Mutating a nanobody against an Rrf2 family transcriptional regulator

Target, an Rrf2 family transcriptional regulator from Candidatus Gottesmanbacteria: MQPFMKISKREDFAIIFMSHLARQKSKEFLSLTKIAKSTGLSSFFLKHIALELKNKGLIESREGVIGGYRLKKSPGEISAAEILSAVSKEIVKTACYDGDCRLTSTKCICHSFWGRFNLKLASILNQVSLAEIAKI

Starting nanobody, numbered sequentially along the chain: QVQLVESGGGLVQAEGSLRLSCLVSGDVFSAASLGWYRQAPGKQREFVARIFSGGSTTYADSVRGRFTISKDNSKKTLYLQMGSLQPEDTAVYYCRLFVWRDYWGQGTQVTVSS

Predicted complex (target, then binder):
Amino acid sequence: MQPFMKISKREDFAIIFMSHLARQKSKEFLSLTKIAKSTGLSSFFLKHIALELKNKGLIESREGVIGGYRLKKSPGEISAAEILSAVSKEIVKTACYDGDCRLTSTKCICHSFWGRFNLKLASILNQVSLAEIAKI
Amino acid sequence: QVQLVESGGGLVQAEGSLRLSCLVSGDVFSAASLGWYRQAPGKQREFVARIFSGGSTTYADSVRGRFTISKDNSKKTLYLQMGSLQPEDTAVYYCRLFVWRDYWGQGTQVTVSS
């Protein structure tokens, strides 16, 4: 039996990855290998997540075999919404996403409902900082 | 459709005060994380202050204790009360709104003379 709403590995890994970085006491760069070992997460998937987080300016990297990642902003400056939007373009995707309105009317009532639903979820996610998620 | 209009900038003497405002159009204001950023000539844009949709705030170390961020959901307006201003605070101040993507204002100039 599947849950009504399912968080993908991308969202889950992004939160875990950012939380792990936030809990570091120093400003050292942390390698993906060390992060994968500490969290039990696949380093292959973490590599892709890290790129997306870096592209959004949430983390920075250092090249080389001893390189790695660290937060580019203070944990208190980062919201859950920013983390999740870095790895997911949408909160909820509906059946009408790519097609014509199935009601064939000039206004799609379902679109308005899902728009408001997504806005409420974004509001909740914008209430929570990474510092709160990581309990620091 | 979402527009941010900053106001309240100007010239002020050191130790003076200013209050910046950012009026937001659209119905996303209460759901958003809102913030102020600034950019001095020849420097990169830097974080100043942020207010999360739930009301909690965070500040850059350089402005903590001198600046206060606040908002009024009914007026869809974000504020920055700036006190104890120093010449180093001279910059263009930008309003930022984030829901699931960024929106930026055009900026308002703040100049602090010694």

All structures, and all verdicts on whether a mutation strengthened, weakened or maintained binding, came from computation rather than measurement.

Round 1. Phe52→Met, in CDR2 of the binder, left predicted affinity about where it was in the starting design. The phenyl ring had lain against target Ile78, Ser79, Asn126 and Ser129, and methionine kept only the contacts with the serines. A large, flexible nonpolar side chain could apparently stand in for the ring, but it offered no advantage, and the starting design remained the baseline.

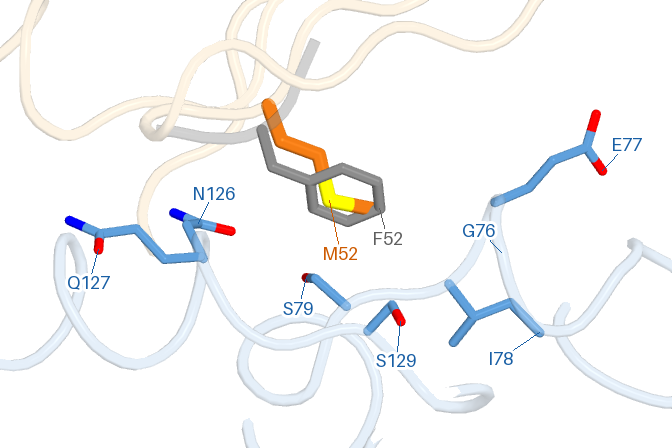
Phe52→Met, with the old side chain in gray, the new one in orange and target residues, including Ile78, Ser79, Asn126 and Ser129, in blue. Each close-up shows one of several predicted models, with close polar atoms joined by dashes; the text goes by what most predictions agree on, which may be fewer bonds.

Round 2. With Val99→Phe in CDR3, predicted affinity fell. Valine had used its backbone to hydrogen-bond to target Asn126, whereas the phenylalanine variant could not be placed reliably. A bulky ring may have disturbed the loop that presented this bond, although the uncertain structure could not confirm it. Valine was kept.

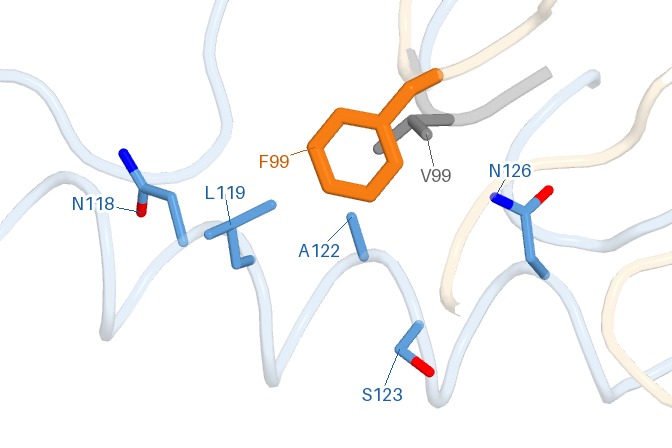
Val99→Phe beside target Asn118, Leu119, Ala122, Ser123 and Asn126.

Round 3. Arg96→Ile, at the base of CDR3, ranked worse than the baseline and was dropped. Arginine had occupied a mixed electrostatic setting, forming a salt bridge with target Glu82 while lying near the positive charge of target Lys73. Isoleucine removed attraction and repulsion alike and introduced a stiff, β-branched side chain. Without a dependable model of the complex, the effects of charge and shape could not be separated.

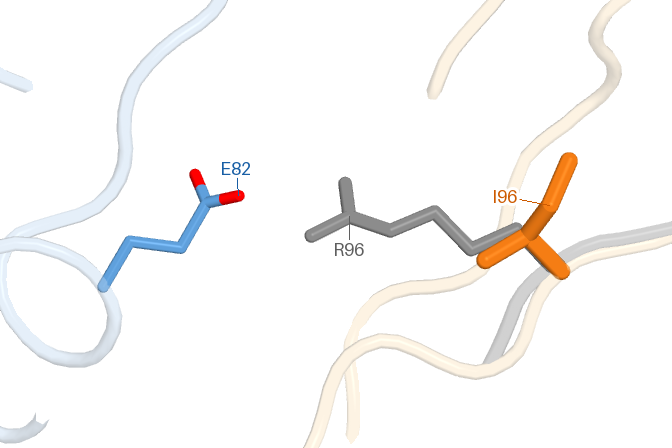
Arg96→Ile near target Glu82, with the variant superimposed on the earlier design's pose.

Round 4. The CDR2 mutation Gly54→Asp was inferior by the score. Glycine had only grazed target Gln127, and the position of the aspartate variant was uncertain, so the contacts gave no explanation. Glycine permits backbone angles that are costly for other residues, and the turn may have relied on that freedom. It stayed in the baseline.

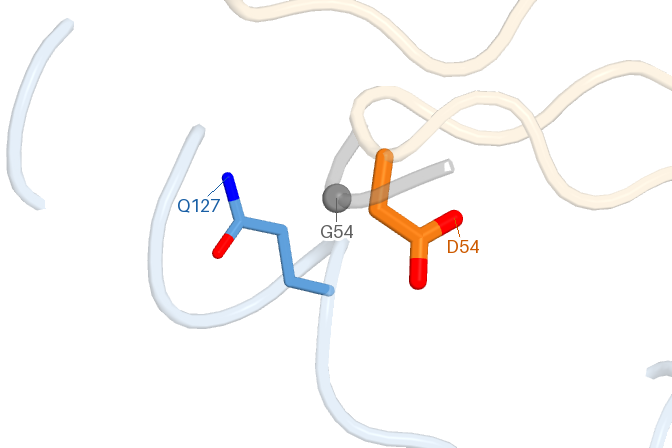
Gly54→Asp beside target Gln127.

Round 5. Trp100→Phe in CDR3 ranked about level with the baseline. Tryptophan had rested against target Ala81, Leu84, Ser85, Ile91 and Leu125 and hydrogen-bonded to the backbone of Ser88 and Lys89. Phenylalanine, lacking the indole NH, lost those bonds but retained Ile91 and Leu125, reached target Asn118 and Ala122, and bonded to Ser85 through its own backbone. This largely nonpolar patch seemed to accommodate either aromatic ring, and tryptophan was retained.

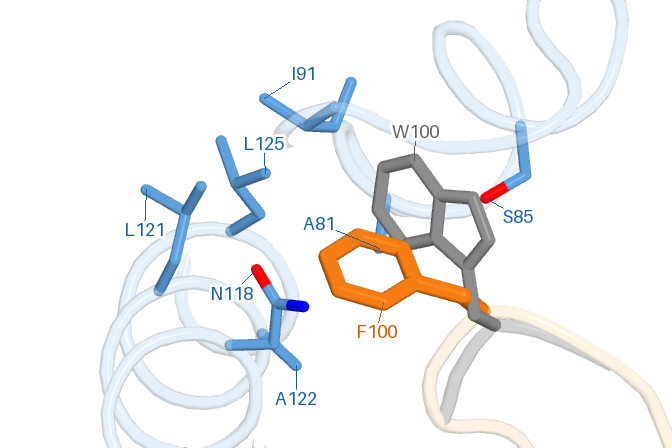
Trp100→Phe among target Ala81, Ser85, Ile91, Asn118, Ala122 and Leu125.

Round 6. Arg96→Met in CDR3 gave a higher predicted affinity and became the new baseline. Methionine made no persistent contact with the target, so both the salt bridge to Glu82 and the repulsion from Lys73 were gone. Removing the charge could not be the whole explanation, because isoleucine had done that too and ranked worse. The unbranched, flexible methionine probably fitted the space left by arginine better than a β-branched residue did.

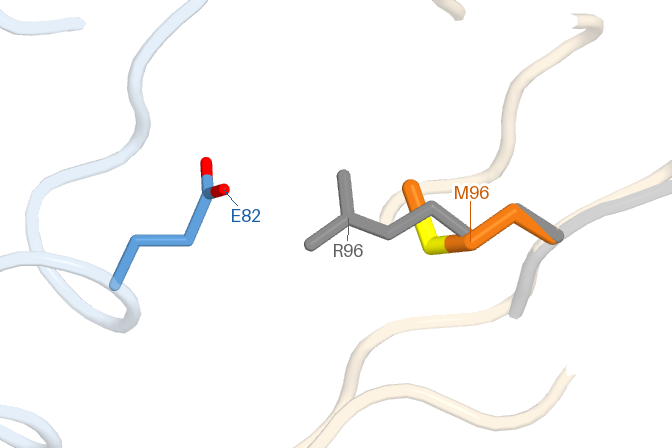
Arg96→Met near target Glu82.

Round 7. Ala31→Ser in CDR1 made no appreciable difference to predicted affinity. Like alanine, serine touched target Ser123 and formed a backbone hydrogen bond to Asn126. Its hydroxyl also bonded to the backbone of target Leu119, but nonpolar contact with that leucine was lost, both here and at binder Val28. The gain and the losses appeared to cancel, and alanine stayed.

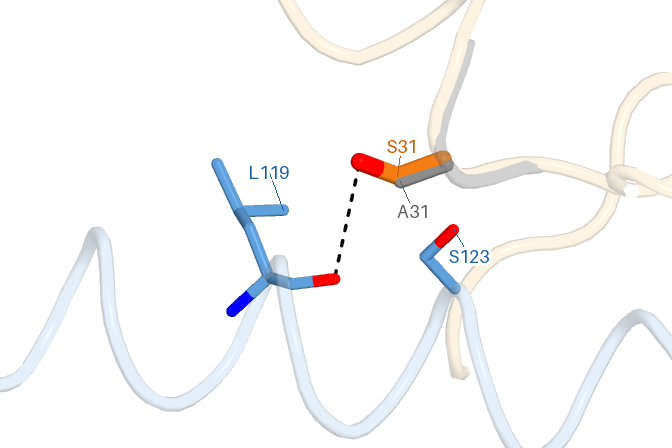
Ala31→Ser beside target Leu119 and Ser123.

Round 8. After Phe98→Asn in CDR3, predicted affinity was lower. The ring had covered target Ala81 and Glu82, while the smaller, polar asparagine kept Glu82 and the backbone hydrogen bond to Asn126 but no longer reached Ala81. Elsewhere, binder Val99 lost its bond to Asn126, and binder Asp102 came close to the similarly charged Glu82. The ring may therefore have helped to position the loop as well as to cover the target helix, and it was kept.

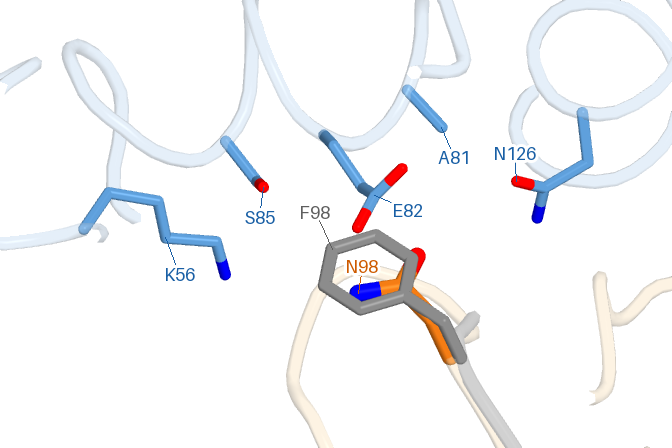
Phe98→Asn with target Lys56, Ala81, Glu82, Ser85 and Asn126.

Round 9. Thr58→Val in CDR2 was superior by the score and was carried forward. In the baseline, threonine had touched only target Gly76, whereas valine also lay against Glu77, restoring a contact seen in the starting design. The side chains are nearly the same shape, with a methyl replacing a hydroxyl, which suggested that this end of the target helix was better met by a nonpolar surface.

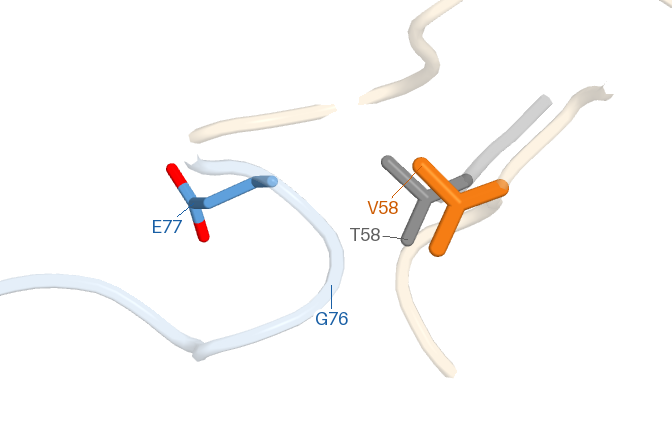
Thr58→Val beside target Gly76 and Glu77.

Round 10. Phe98→Val in CDR3 ranked worse, leaving the baseline unchanged. Valine preserved the contact with target Glu82 and the backbone hydrogen bond to Asn126 but, like asparagine, fell short of Ala81. Nonpolar character alone was apparently insufficient without the reach of the ring.

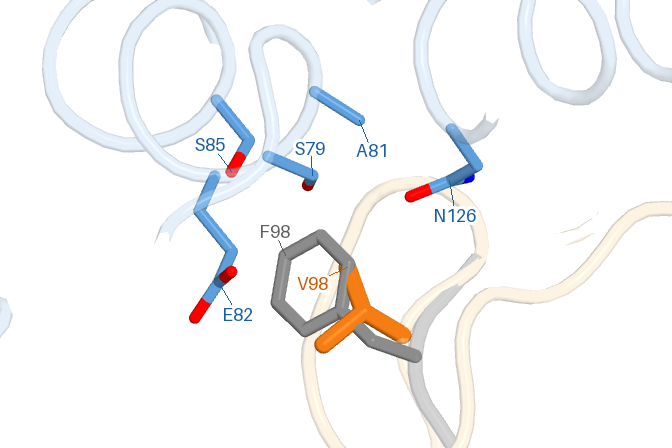
Phe98→Val with target Ser79, Ala81, Glu82, Ser85 and Asn126.

Round 11. With Arg50→Lys in CDR2, predicted affinity rose, and the mutation joined the baseline. Lysine reproduced arginine's salt bridge with target Glu82 and its hydrogen bond to the backbone of Glu77, and it also settled against Glu77. A slimmer cation plausibly fitted this acidic patch more closely than the broad guanidinium group, at no cost in charge pairing.

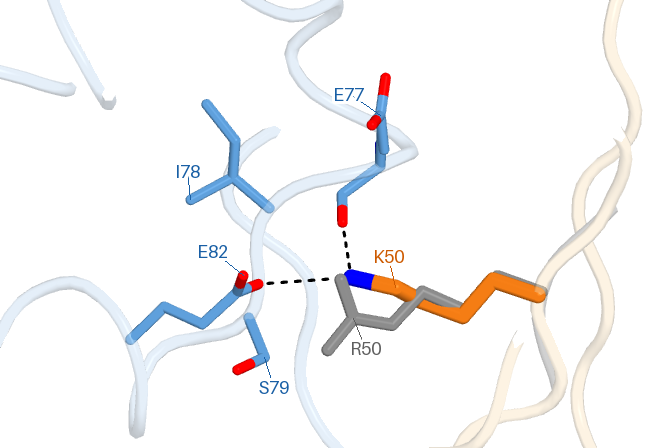
Arg50→Lys among target Glu77, Ile78, Ser79 and Glu82.

Round 12. Asp102→Pro, near the end of CDR3, ranked better and was adopted. Neither residue had a lasting contact with the target, and the backbone hydrogen bonds from binder Ala31 and Phe98 to target Asn126 disappeared, so the contacts did not account for the gain. Proline may have restrained the loop, or removing a negative charge in the vicinity of target Glu82 may have helped.

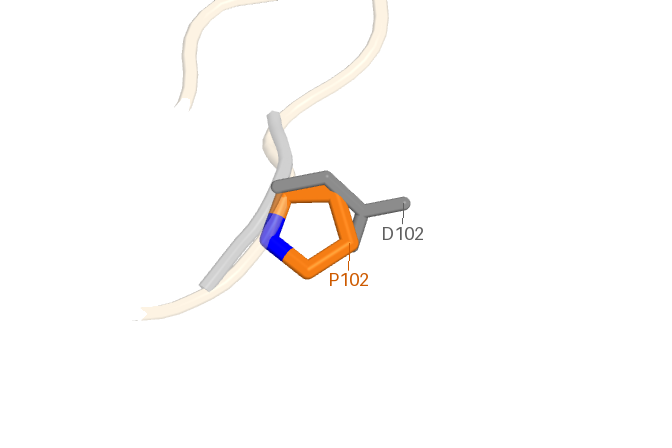
Asp102→Pro, with no target residue near enough to be shown.

Round 13. Ala32→Arg in CDR1 made predicted affinity fall steeply and was discarded. Both side chains merely brushed target Asn126, but in the variant binder Phe52 lost its contacts with target Asn126, Gln127 and Val128. The damage thus appeared to be indirect, with the long, charged side chain disturbing the neighboring CDR2 while adding no useful contact of its own.

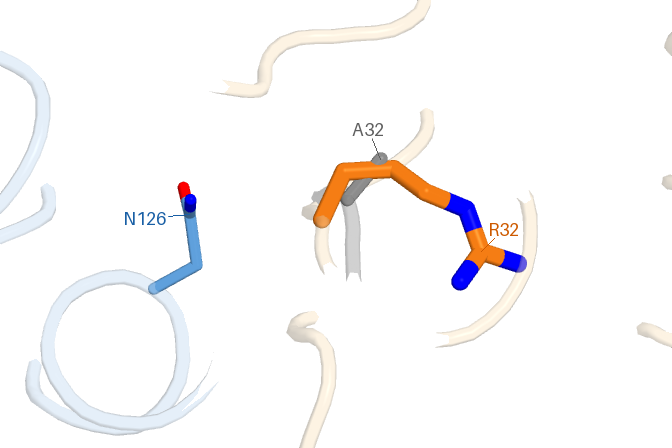
Ala32→Arg beside target Asn126.

Round 14. Phe52→Asn in CDR2 was far inferior by the score. In the baseline the ring now spanned target Ile78, Ser79 and the stretch from Asn126 to Ser129, of which asparagine touched only Gln127. Binder Ser53 gained hydrogen bonds to target Ser123 and Gln127 but lost its backbone pairing with Asn126. Binder Ser33 also lost its bond to Asn126, and Ala31 its contact with Ser123. Since methionine had been tolerated in the starting design, the likely requirement was nonpolar bulk, which the new polar bonds did not replace. Phenylalanine stayed.

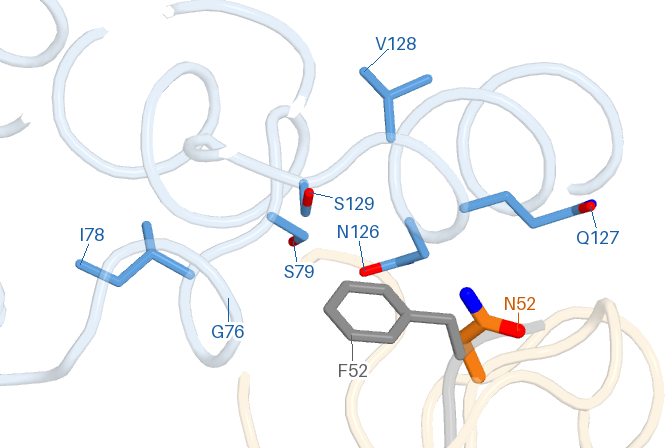
Phe52→Asn among target Ile78, Ser79, Asn126, Gln127, Val128 and Ser129.

Round 15. For Ser33→Ile in CDR1, predicted affinity was much lower. Isoleucine still touched target Asn126 but had no hydroxyl with which to repeat serine's hydrogen bond. The backbones of binder Ala31 and Phe98 regained bonds to Asn126 while that of Val99 lost its own. In addition, Phe52 parted from target Ile78, and Ser53 no longer bonded to the backbone of Gln127. A larger nonpolar group seemed to rearrange the polar network around Asn126, and serine was retained.

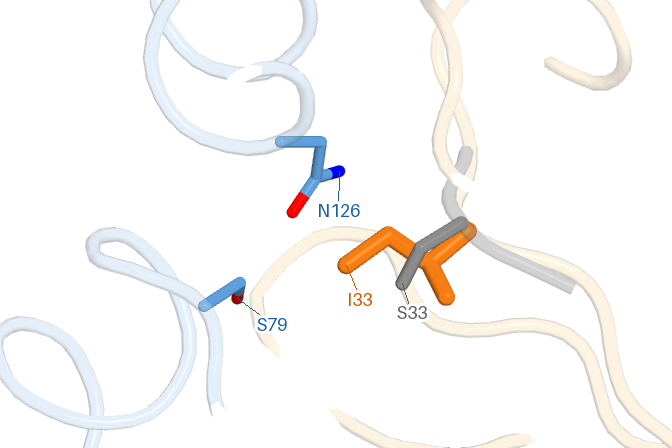
Ser33→Ile beside target Ser79 and Asn126.

Round 16. Phe98→Ile in CDR3 ranked far worse and was not kept. Isoleucine stayed against target Glu82, and both its backbone and that of binder Ala31 gained hydrogen bonds to Asn126, but contact with Ala81 was lost. Every replacement tried at this position shared that loss, which pointed to the value of the ring's reach, although the contacts did not explain why this penalty was so large.

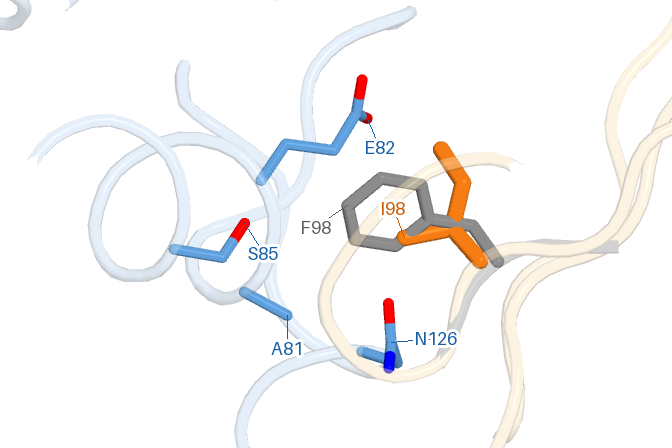
Phe98→Ile with target Ala81, Glu82, Ser85 and Asn126.

Round 17. Asp27→Glu in CDR1 left predicted affinity essentially unchanged, and the baseline stood. Either residue made only glancing contact with target Leu119. Lengthening an acidic side chain by a methylene group apparently mattered little at the rim of the interface.

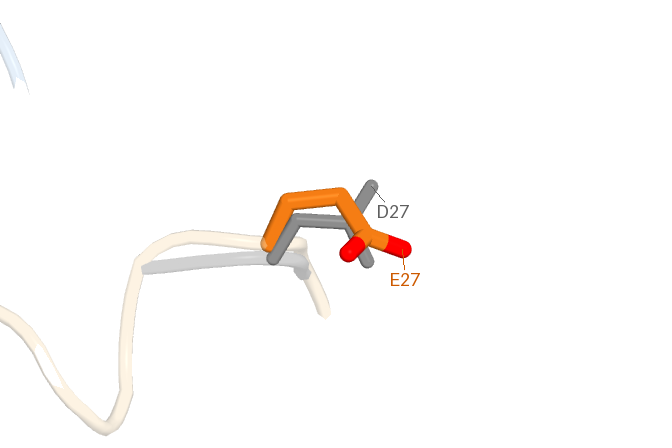
Asp27→Glu, with no target residue close enough to appear.

The best design was the baseline reached in round 12, which carried Arg50→Lys + Thr58→Val + Arg96→Met + Asp102→Pro. It ranked far better than the starting nanobody, and its interface was predicted with confidence.

Final sequence: QVQLVESGGGLVQAEGSLRLSCLVSGDVFSAASLGWYRQAPGKQREFVAKIFSGGSTVYADSVRGRFTISKDNSKKTLYLQMGSLQPEDTAVYYCMLFVWRPYWGQGTQVTVSS

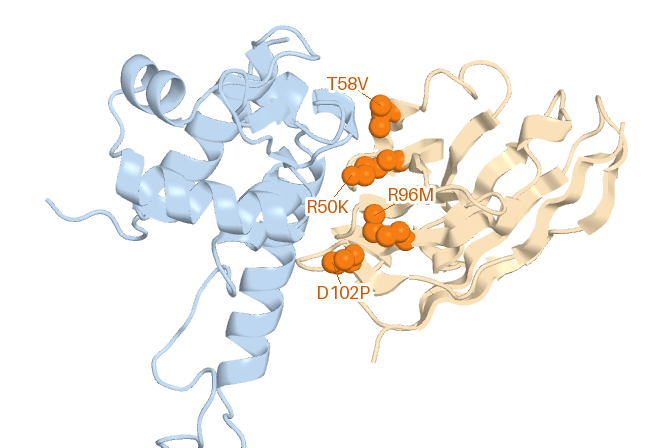
The whole final complex, with the target in pale blue, the binder in pale orange and the side chains that differ from the start as orange spheres.

Against this target, the predictions favored a binder built around large nonpolar side chains at positions 52, 98 and 100. Phe52 bridged the target segments around Ser79 and Asn126, Phe98 covered Ala81 and Glu82, and Trp100 occupied the patch formed by Leu84, Ile91 and Leu125. Methionine at 52 and phenylalanine at 100 were each tolerated in the starting design, but nothing tried at 98 matched phenylalanine. Target Asn126 was the polar center of the site, held by the small Ser33 and the backbones of Ser53 and Val99, while binder Val28 and Ala31 covered Leu119 nearby.

At the acidic patch of target Glu77 and Glu82, the predictions preferred lysine at binder position 50 and the nonpolar valine at 58. They also preferred methionine at 96 and proline at 102, uncharged residues that made no steady contact with the target. They disfavored shorter polar or β-branched replacements for Phe98, asparagine at 52, isoleucine at 96, aspartate in place of Gly54, and added bulk at 32, 33 or 99. Extra hydrogen bonds did not rescue predicted affinity when the packing of Phe52 or Phe98 was lost.